# Side-chain swaps in a minibinder against a DUF1579 protein

The binder covers a surface of strands and neighbouring loops on a DUF1579 domain-containing protein from Alphaproteobacteria. It is a 63-residue minibinder with three helices. All structures and outcomes here are computed, with binding judged from predicted complexes and never measured.

Target sequence: MKADLVEEHRWLQQLAGRWRVTFDPPGESEKQAHAAWEDKTRSLGGAWIVSEMTGTMPDGSAATNILTLGYDPARKRYVGSFASSVMTHLWVYEGMLDDTGKVLTLDCEGPDFANPGRTARYQDIITIKDGDSRNFSSRIRNADGTWKPVMSSDYKRIPAA

Starting binder: MSERLEKYKQLAIEQIKKYVPEVDVDDDTLDEDINELLFKYGSEVNSQYWFGIYIMFSYLIRQ

Predicted starting complex, target first:
């Protein structure tokens, strides 16, 4: 152990493992045998987690996403980043865990996919359901301050062989 | 670049025809209108394939 860890670092370690990623509810395209994406999340020194998610884009090309999450005790915020092989925008997170200890809300900014050429505020939300299931969802902030859902995906733990 | 944009435009049109058949779309439909349709119906369809098309198409039309 190289870093002084607090409970928030330990909380992140439950994300480690292998996970099957599917949308909820499944669309007809997923019923038509588009492979679910797979996530492999590992611990980095107990202080961070590193998620590598792989799958196939609609055009048949391979894609890899890297999510890194940690906690900065001085700022009392979860911190991290998300990068994808299919785009050049780096998503930079700052977030807080709710009072239940089950919902981590990560604030970030990026391209407004509804209005190309603009920047929008997003929240990426990790919700722990139990030891073998969790959700990752995203929402975009409207001009009036309300939130519009963008996507929701379910992670189901793949047991070790 | 324009080849990849054209590919995703065709994928988008196909998906809109499949899930929103009451809306007429074709090769002459403006990219901005296609993008708006992908956004409008995306969370209701909630398909991984649709979401991938939406994200890539939105990114590509910014070029």
């Amino acid at each position: 152990m190289k870093a002084d860890l607090v409970e928030e670092h330990r909380w992140l370690q439950q994300l480690a493992g292998r996970w099957r990623v599917t949308f909820d509810p499944p669309g007809e395209s997923e019923k038509q045998a588009h492979a679910a994406w797979e996530d492999k999340t590992r611990s980095l020194g107990g202080a961070w987690i590193v998620s590598e998610m792989t799958g196939t884009m609609p055009d048949g090309s391979a894609a890899t996403n890297i999510l890194t999450l940690g906690y900065d005790p001085a700022r009392k915020r979860y911190v991290g980043s998300f990068a994808s092989s299919v785009m050049t925008h780096l998503w930079v997170y700052e977030g807080m865990l709710d009072d239940t200890g089950k919902v981590l809300t990560l604030d970030c900014e990026g391209p407004d996919f509804a209005n190309p050429g603009r920047t929008a505020r997003y929240q990426d939300i990790i919700t722990i359901k139990d030891g073998d299931s969790r959700n990752f969802s995203s929402r975009i902030r409207n001009a009036d301050g309300t939130w519009k859902p963008v996507m929701s995906s379910d992670y189901k733990r793949i047991p070790a062989a | 670049m324009s080849e990849r944009l054209e590919k995703y435009k065709q994928l988008a049109i196909e998906q809109i025809k499949k899930y929103v058949p009451e809306v007429d779309v074709d090769d002459d439909t403006l990219d901005e209108d296609i993008n708006e349709l992908l956004f409008k119906y995306g969370s209701e369809v909630n398909s991984q394939y649709w979401f991938g098309i939406y994200i890539m198409f939105s990114y590509l039309i910014r070029q």

Each step makes one or more swaps in the best design so far and is compared with that design. Swapped positions always belong to the binder.

## Step 1: L11K, S47E and Y59P

All told, this variant is predicted to bind much more weakly, and it is dropped. Originally, L11 in helix 1 rests on target P58, loop residue S47 grazes target F23, and Y59 in helix 3 lies against target M87 and hydrogen-bonds to T88. The variant has no reliable placement. Proline could disrupt helix 3, but the new charges may also contribute.

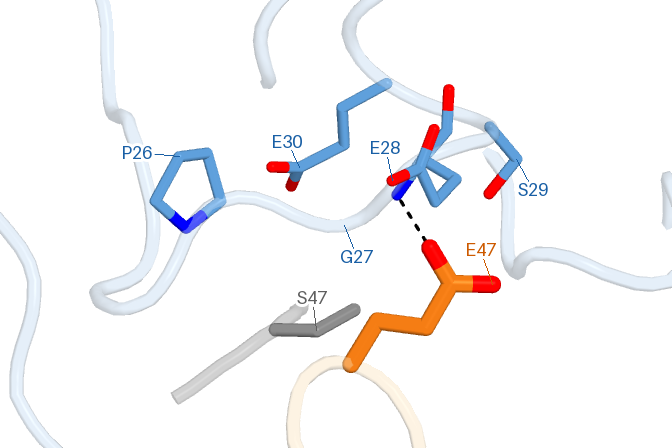
S47E near target P26 to E30, with the old side chain in gray, the new one in orange and target residues in blue. The close-ups each come from a single predicted structure, whose polar contacts are dashed; the text counts only contacts that most of the models share.

## Step 2: L11E

L11E yields a binder expected to grip the target far less firmly than the starting design. The model cannot settle on a binding position. Leucine suits the nonpolar ring of target P58, whereas glutamate probably brings an unwelcome negative charge close to target D59.

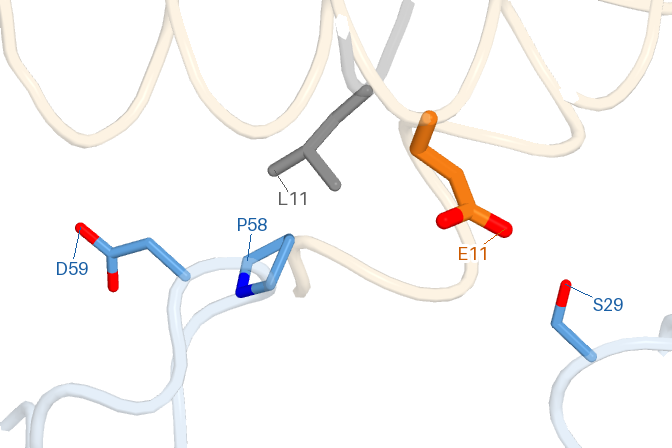
L11E, overlaid on the earlier pose, with target S29, P58 and D59.

## Step 3: R62D

Predicted affinity improves with R62D, and the swap is carried forward. Near the end of helix 3, arginine lies against target P111 and P116. Aspartate gives up P111, keeps P116 and hydrogen-bonds to the backbone of target G117, while binder L11 gains contact with target D59. A short hydrogen-bond acceptor seems well suited to this loop.

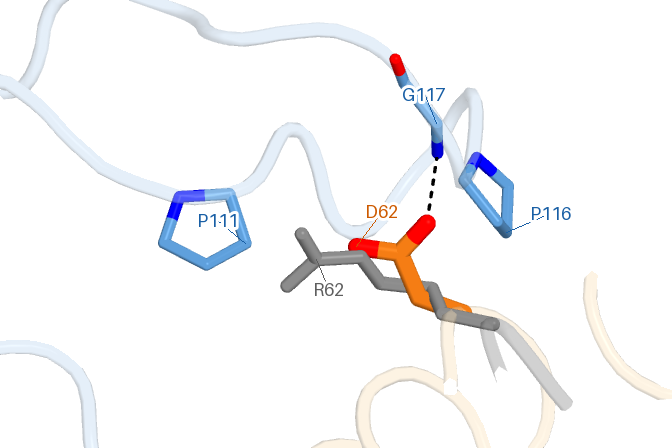
R62D with target P111, P116 and G117.

## Step 4: Y8E, F39Q and N46Y

These swaps are thought to leave the binder much less able to bind, and no dependable complex emerges. Beforehand, Y8 in helix 1 covers target P58 and hydrogen-bonds to D59, F39 in helix 2 meets target A114, I140 and K148, and loop residue N46 skims target F23 and its surroundings. Glutamate may repel D59, though its effect is not isolated.

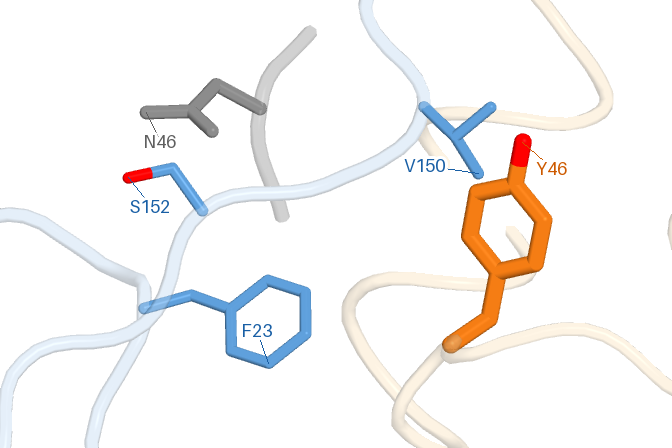
N46Y, overlaid on the earlier pose, with target F23, V150 and S152.

## Step 5: L11F, N35D and Y49L

Overall, the modelled binding of this variant is far weaker, and its position is uncertain. The swaps alter L11 against target P58 and D59, N35 in helix 2, which hydrogen-bonds to the target F113 backbone, and Y49 in helix 3, against target H34 and P58. Aspartate lacks asparagine's ability to donate a side-chain hydrogen bond, one possible cause among several.

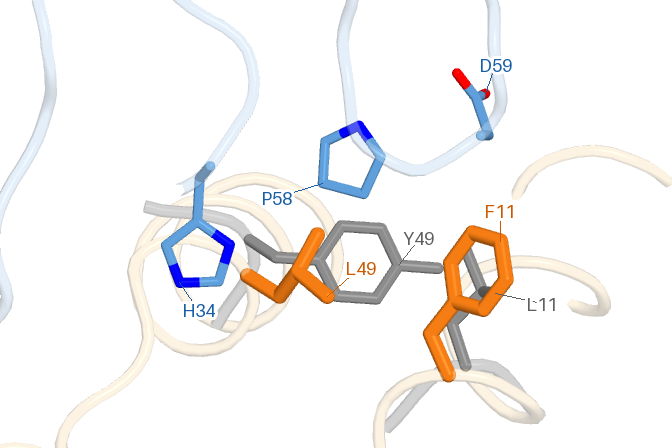
Y49L and L11F with target H34, P58 and D59.

## Step 6: I53D

I53D gives a binder predicted to hold the target less firmly than the best design so far. Isoleucine in helix 3 sits against target P58, which aspartate only brushes. The binder shifts, so that F51 loses target V150 and the F39 backbone gains a hydrogen bond to target K148. The proline ring probably needs a nonpolar partner here.

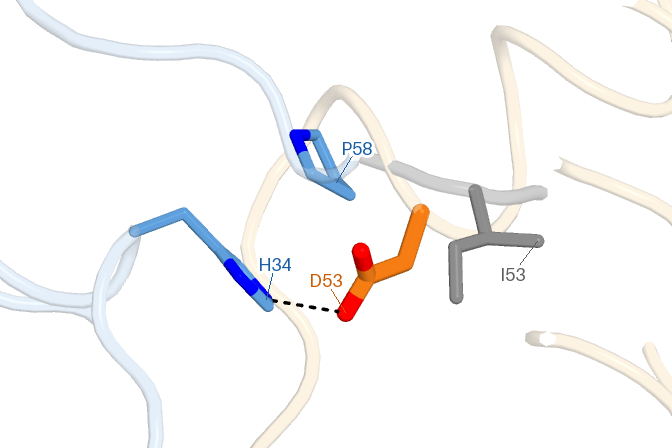
I53D with target H34 and P58.

## Step 7: S47E

Computed affinity falls sharply with S47E alone, and no convincing binding arrangement is found. Serine makes only glancing contact with target F23 and D24. A larger, acidic side chain may fit poorly beside a target loop containing D24, E28 and E30. This swap could by itself account for the outcome of step 1.

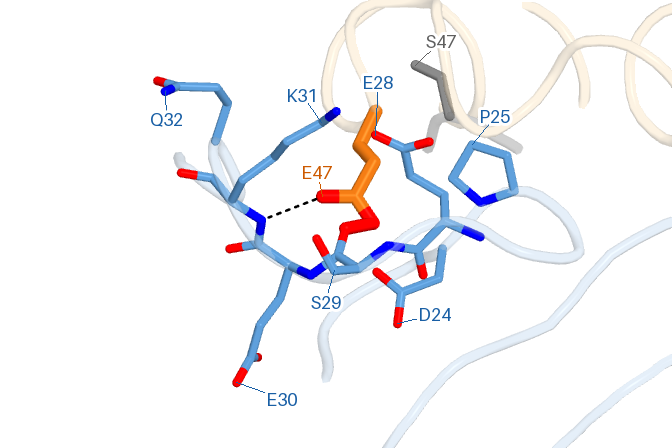
S47E with target D24, P25 and E28 to Q32.

## Step 8: K7E, Q48M and I61V

This combination is expected to leave the binder less able to bind. In helix 1, K7 touches target D59, and glutamate puts a like charge beside it. In helix 3, M48 keeps glutamine's contacts with target F23 and W37 but trades H34 for V21, while V61 stays on target P116. Charge repulsion is a plausible but unproven cause.

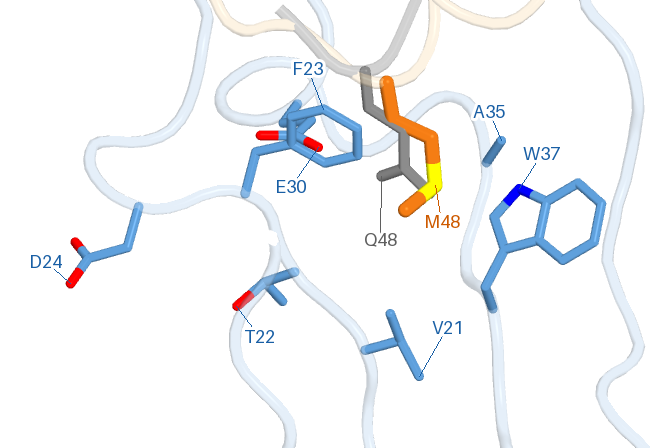
Q48M with target V21, F23, W37 and neighbours.

## Step 9: Q15N

All told, the Q15N variant is predicted to bind much more weakly, with no trustworthy placement on the target. Q15 in helix 1 scarcely reaches target E30, and asparagine keeps the amide on a shorter side chain. The contacts do not explain so large an effect.

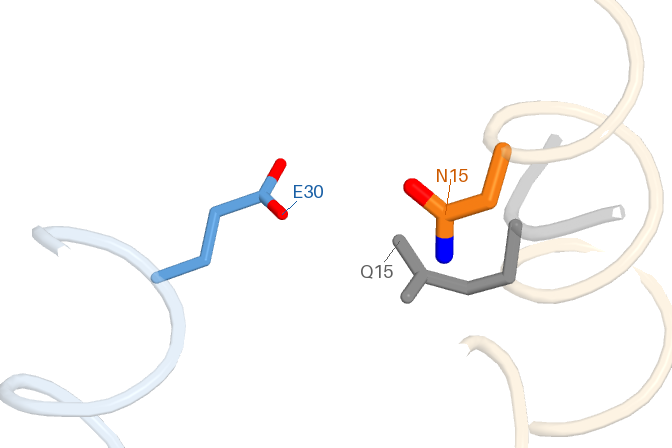
Q15N, overlaid on the earlier pose, with target E30.

## Step 10: Y8W

Y8W yields a binder whose modelled grip is weaker than that of the best design so far. Tryptophan keeps target P58 and D59 and also reaches M57, but tyrosine's hydrogen bond to D59 disappears, and binder L11 loses P58. Extra ring surface apparently does not make up for the hydroxyl and the neighbouring leucine's fit.

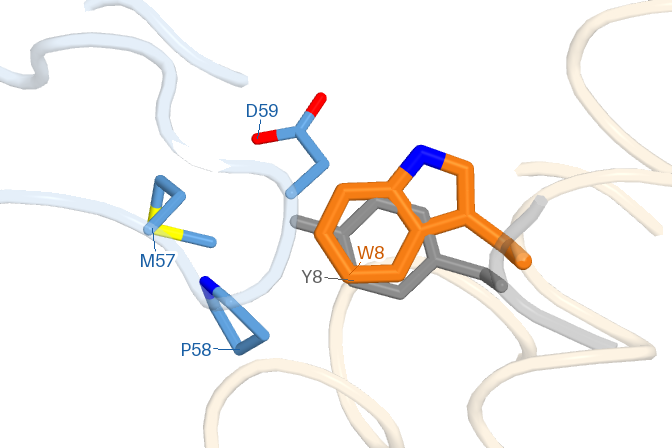
Y8W with target M57, P58 and D59.

## Step 11: Y49F

Predicted affinity drops steeply with Y49F, and the complex can no longer be modelled with confidence. Tyrosine lies against target H34 and P58, and the swap removes only its hydroxyl. The position may prefer a polar tip, but no hydrogen bond is seen there to explain the loss.

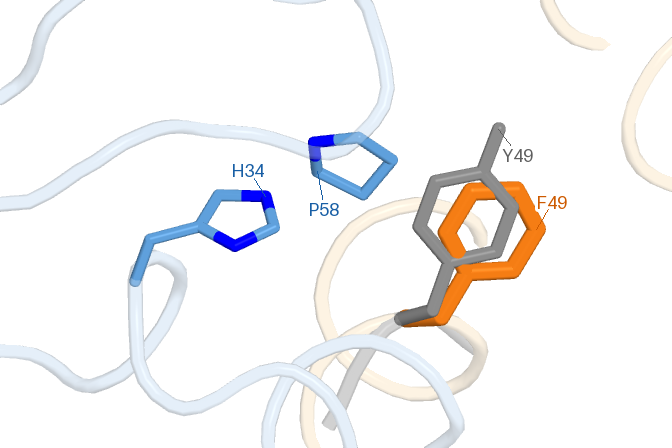
Y49F with target H34 and P58.

## Step 12: K7Y, F51A and Y59H

These swaps are thought to leave the binder far less able to bind, and no clear binding mode remains. They change K7 beside target D59, F51 in helix 3 against target F23, V150 and M151, and Y59, which hydrogen-bonds to target T88. Alanine would leave F51's hydrophobic patch largely uncovered, although the other swaps may share the blame.

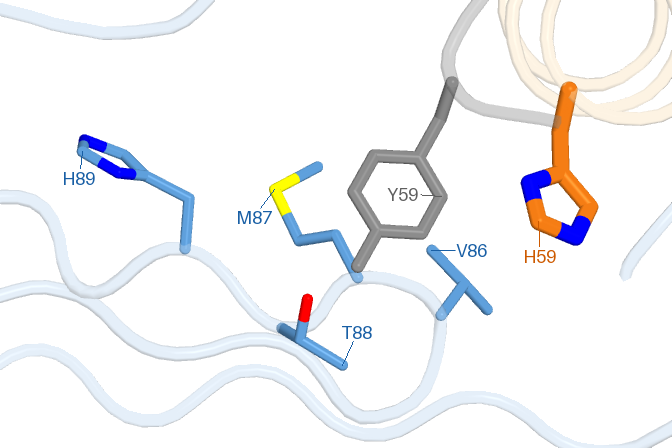
Y59H with target V86, M87, T88 and H89.

## Step 13: K7Q, Y8A and N46D

Taken together, these swaps give much weaker computed binding and an unresolved placement. K7Q removes a positive charge near target D59, Y8A removes the ring and hydroxyl that engage target P58 and D59, and N46D adds an acid near target D24. Any of these could be costly.

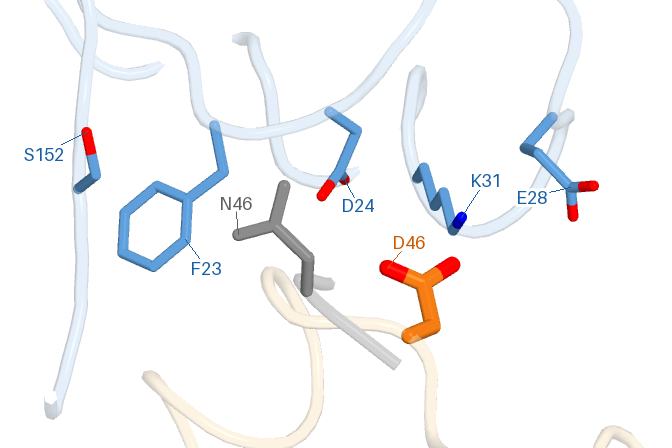
N46D, overlaid on the earlier pose, with target F23, D24 and S152 among others.

## Step 14: F39N, S43P and Y49E

This set yields a binder predicted to grip more firmly, and it becomes the best design so far. N39 keeps target A114, releases I140 and hydrogen-bonds to K148 through its own backbone. In helix 2, P43 rests on target K148, which serine only grazed. E49 keeps target P58 but leaves H34, and binder N46 gains a hydrogen bond to the target S152 backbone.

A better fit around K148 may underlie the gain, but no single swap can be credited. Position 49 evidently does not require an aromatic ring in this setting.

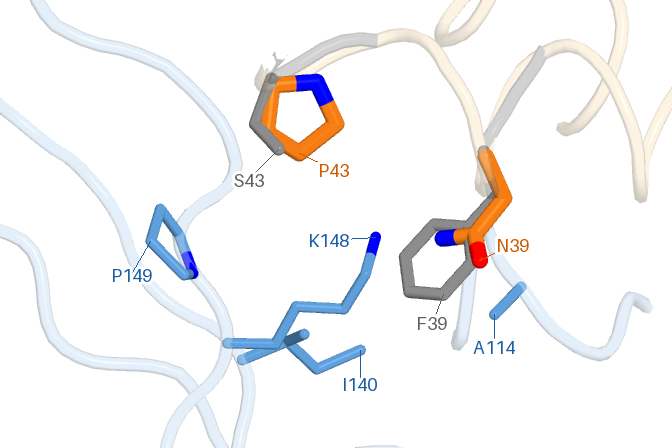
F39N and S43P with target A114, I140, K148 and P149.

## Step 15: R4K, K7T and K9R

Modelled affinity rises with these helix 1 swaps, and all are carried forward. R4 brushes target V86, whereas K4 has no persistent contact. T7 touches target D59 more lightly than lysine does, and neither residue at position 9 steadily meets the target. The contacts do not account for the improvement.

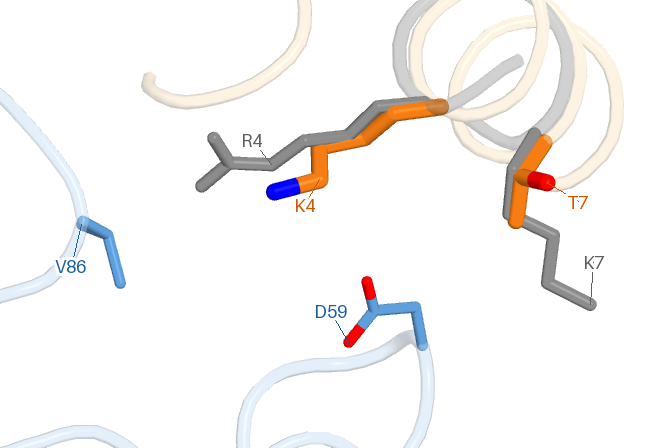
K7T and R4K with target D59 and V86.

## Step 16: S47I, Y54F and D62K

This variant is expected to be much less able to bind, and it finds no secure position. Y54 in helix 3 lies on target F113 and hydrogen-bonds to the A114 backbone, using a hydroxyl that phenylalanine lacks. Lysine cannot accept a side-chain hydrogen bond from target G117 as D62 can, and isoleucine may crowd the loop beside target F23. Their separate effects are unknown.

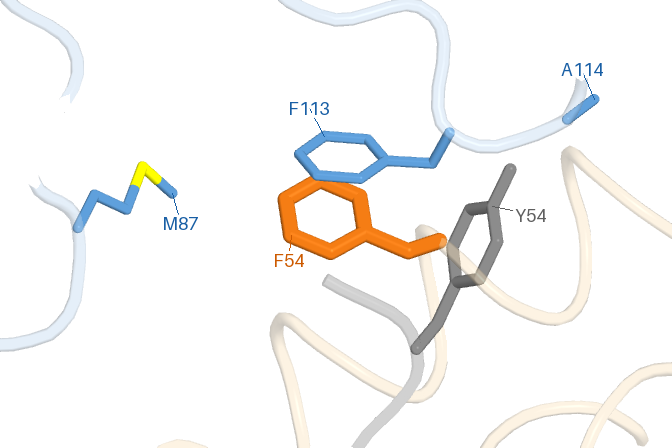
Y54F with target M87, F113 and A114.

## Step 17: S58I, Y59F and D62H

All told, this helix 3 variant is predicted to bind far more weakly. I58, F59 and H62 still touch the target around F113, M87 and P116, but the hydrogen bonds from these positions to target F113, T88 and G117 vanish. Binder N35 and Y54 also lose their bonds to the target backbone. Binder Y8 gains one to the target D59 backbone as L11 loses that residue. Nonpolar contact seems a poor substitute for this polar network.

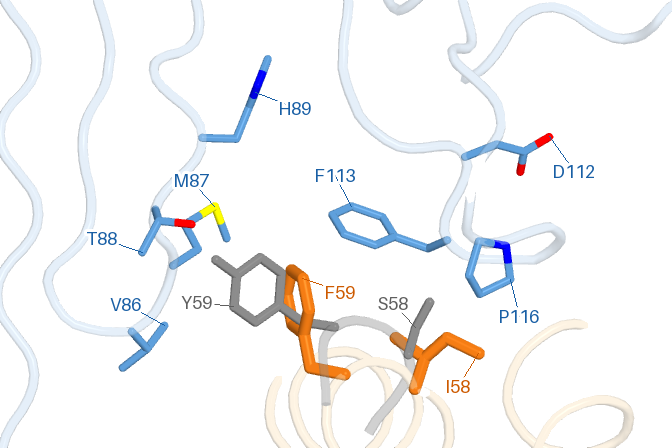
Y59F and S58I with target M87, T88, F113, P116 and neighbours.

## Step 18: Q48M, Y59E and D62Q

These swaps yield a binder expected to grip less firmly than the best design so far. M48 adds target V21 and T22, binder N46 gains target F23, and Q62 preserves the hydrogen bond to target G117. However, E59 loses tyrosine's hold on target M87 and T88, and binder N39 loses its backbone bond to target K148. These losses probably outweigh the added contacts.

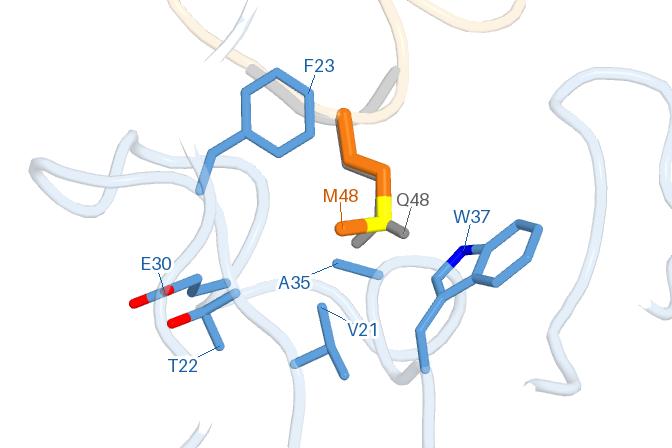
Q48M with target V21, T22, F23, W37 and neighbours.

## The resulting design

The overall best design comes from step 15 and carries R4K, K7T, K9R, F39N, S43P, Y49E and R62D. It is predicted to bind much more strongly than the starting design, through a confidently modelled interface.

Final binder: MSEKLETYRQLAIEQIKKYVPEVDVDDDTLDEDINELLNKYGPEVNSQEWFGIYIMFSYLIDQ

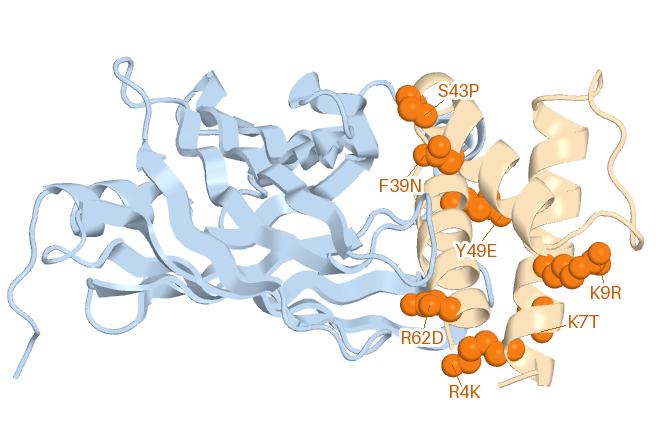
The final complex, with the target in pale blue, the binder in pale orange and side chains that differ from the start as orange spheres.

## What this target wants

The predictions favor nonpolar contact bordered by hydrogen bonds. At target P58 and D59, they favor binder L11 and I53 for hydrophobic contact and Y8 for its ring and hydroxyl. Binder F51 covers target F23, V150 and M151, with Q48 beside it on F23 and W37. Binder I55 meets target F113 and M56 meets target M57 and V86, although neither position is varied here.

Along the target loops, the models favor side chains that can hydrogen-bond: binder N35 and S58 to the F113 backbone, Y54 to the A114 backbone, Y59 to T88, and D62 to the G117 backbone. Of these, only D62 is supported by a lone swap. Binder N39 and P43 near target K148, together with E49, are favored as a set.

The predictions disfavor acids at binder positions 11, 47 and 53, tryptophan at 8, phenylalanine at 49, and combinations that strip hydroxyls from helix 3. Added contact alone does not ensure better predicted binding, and even lightly touching residues such as Q15 and S47 can be costly to change.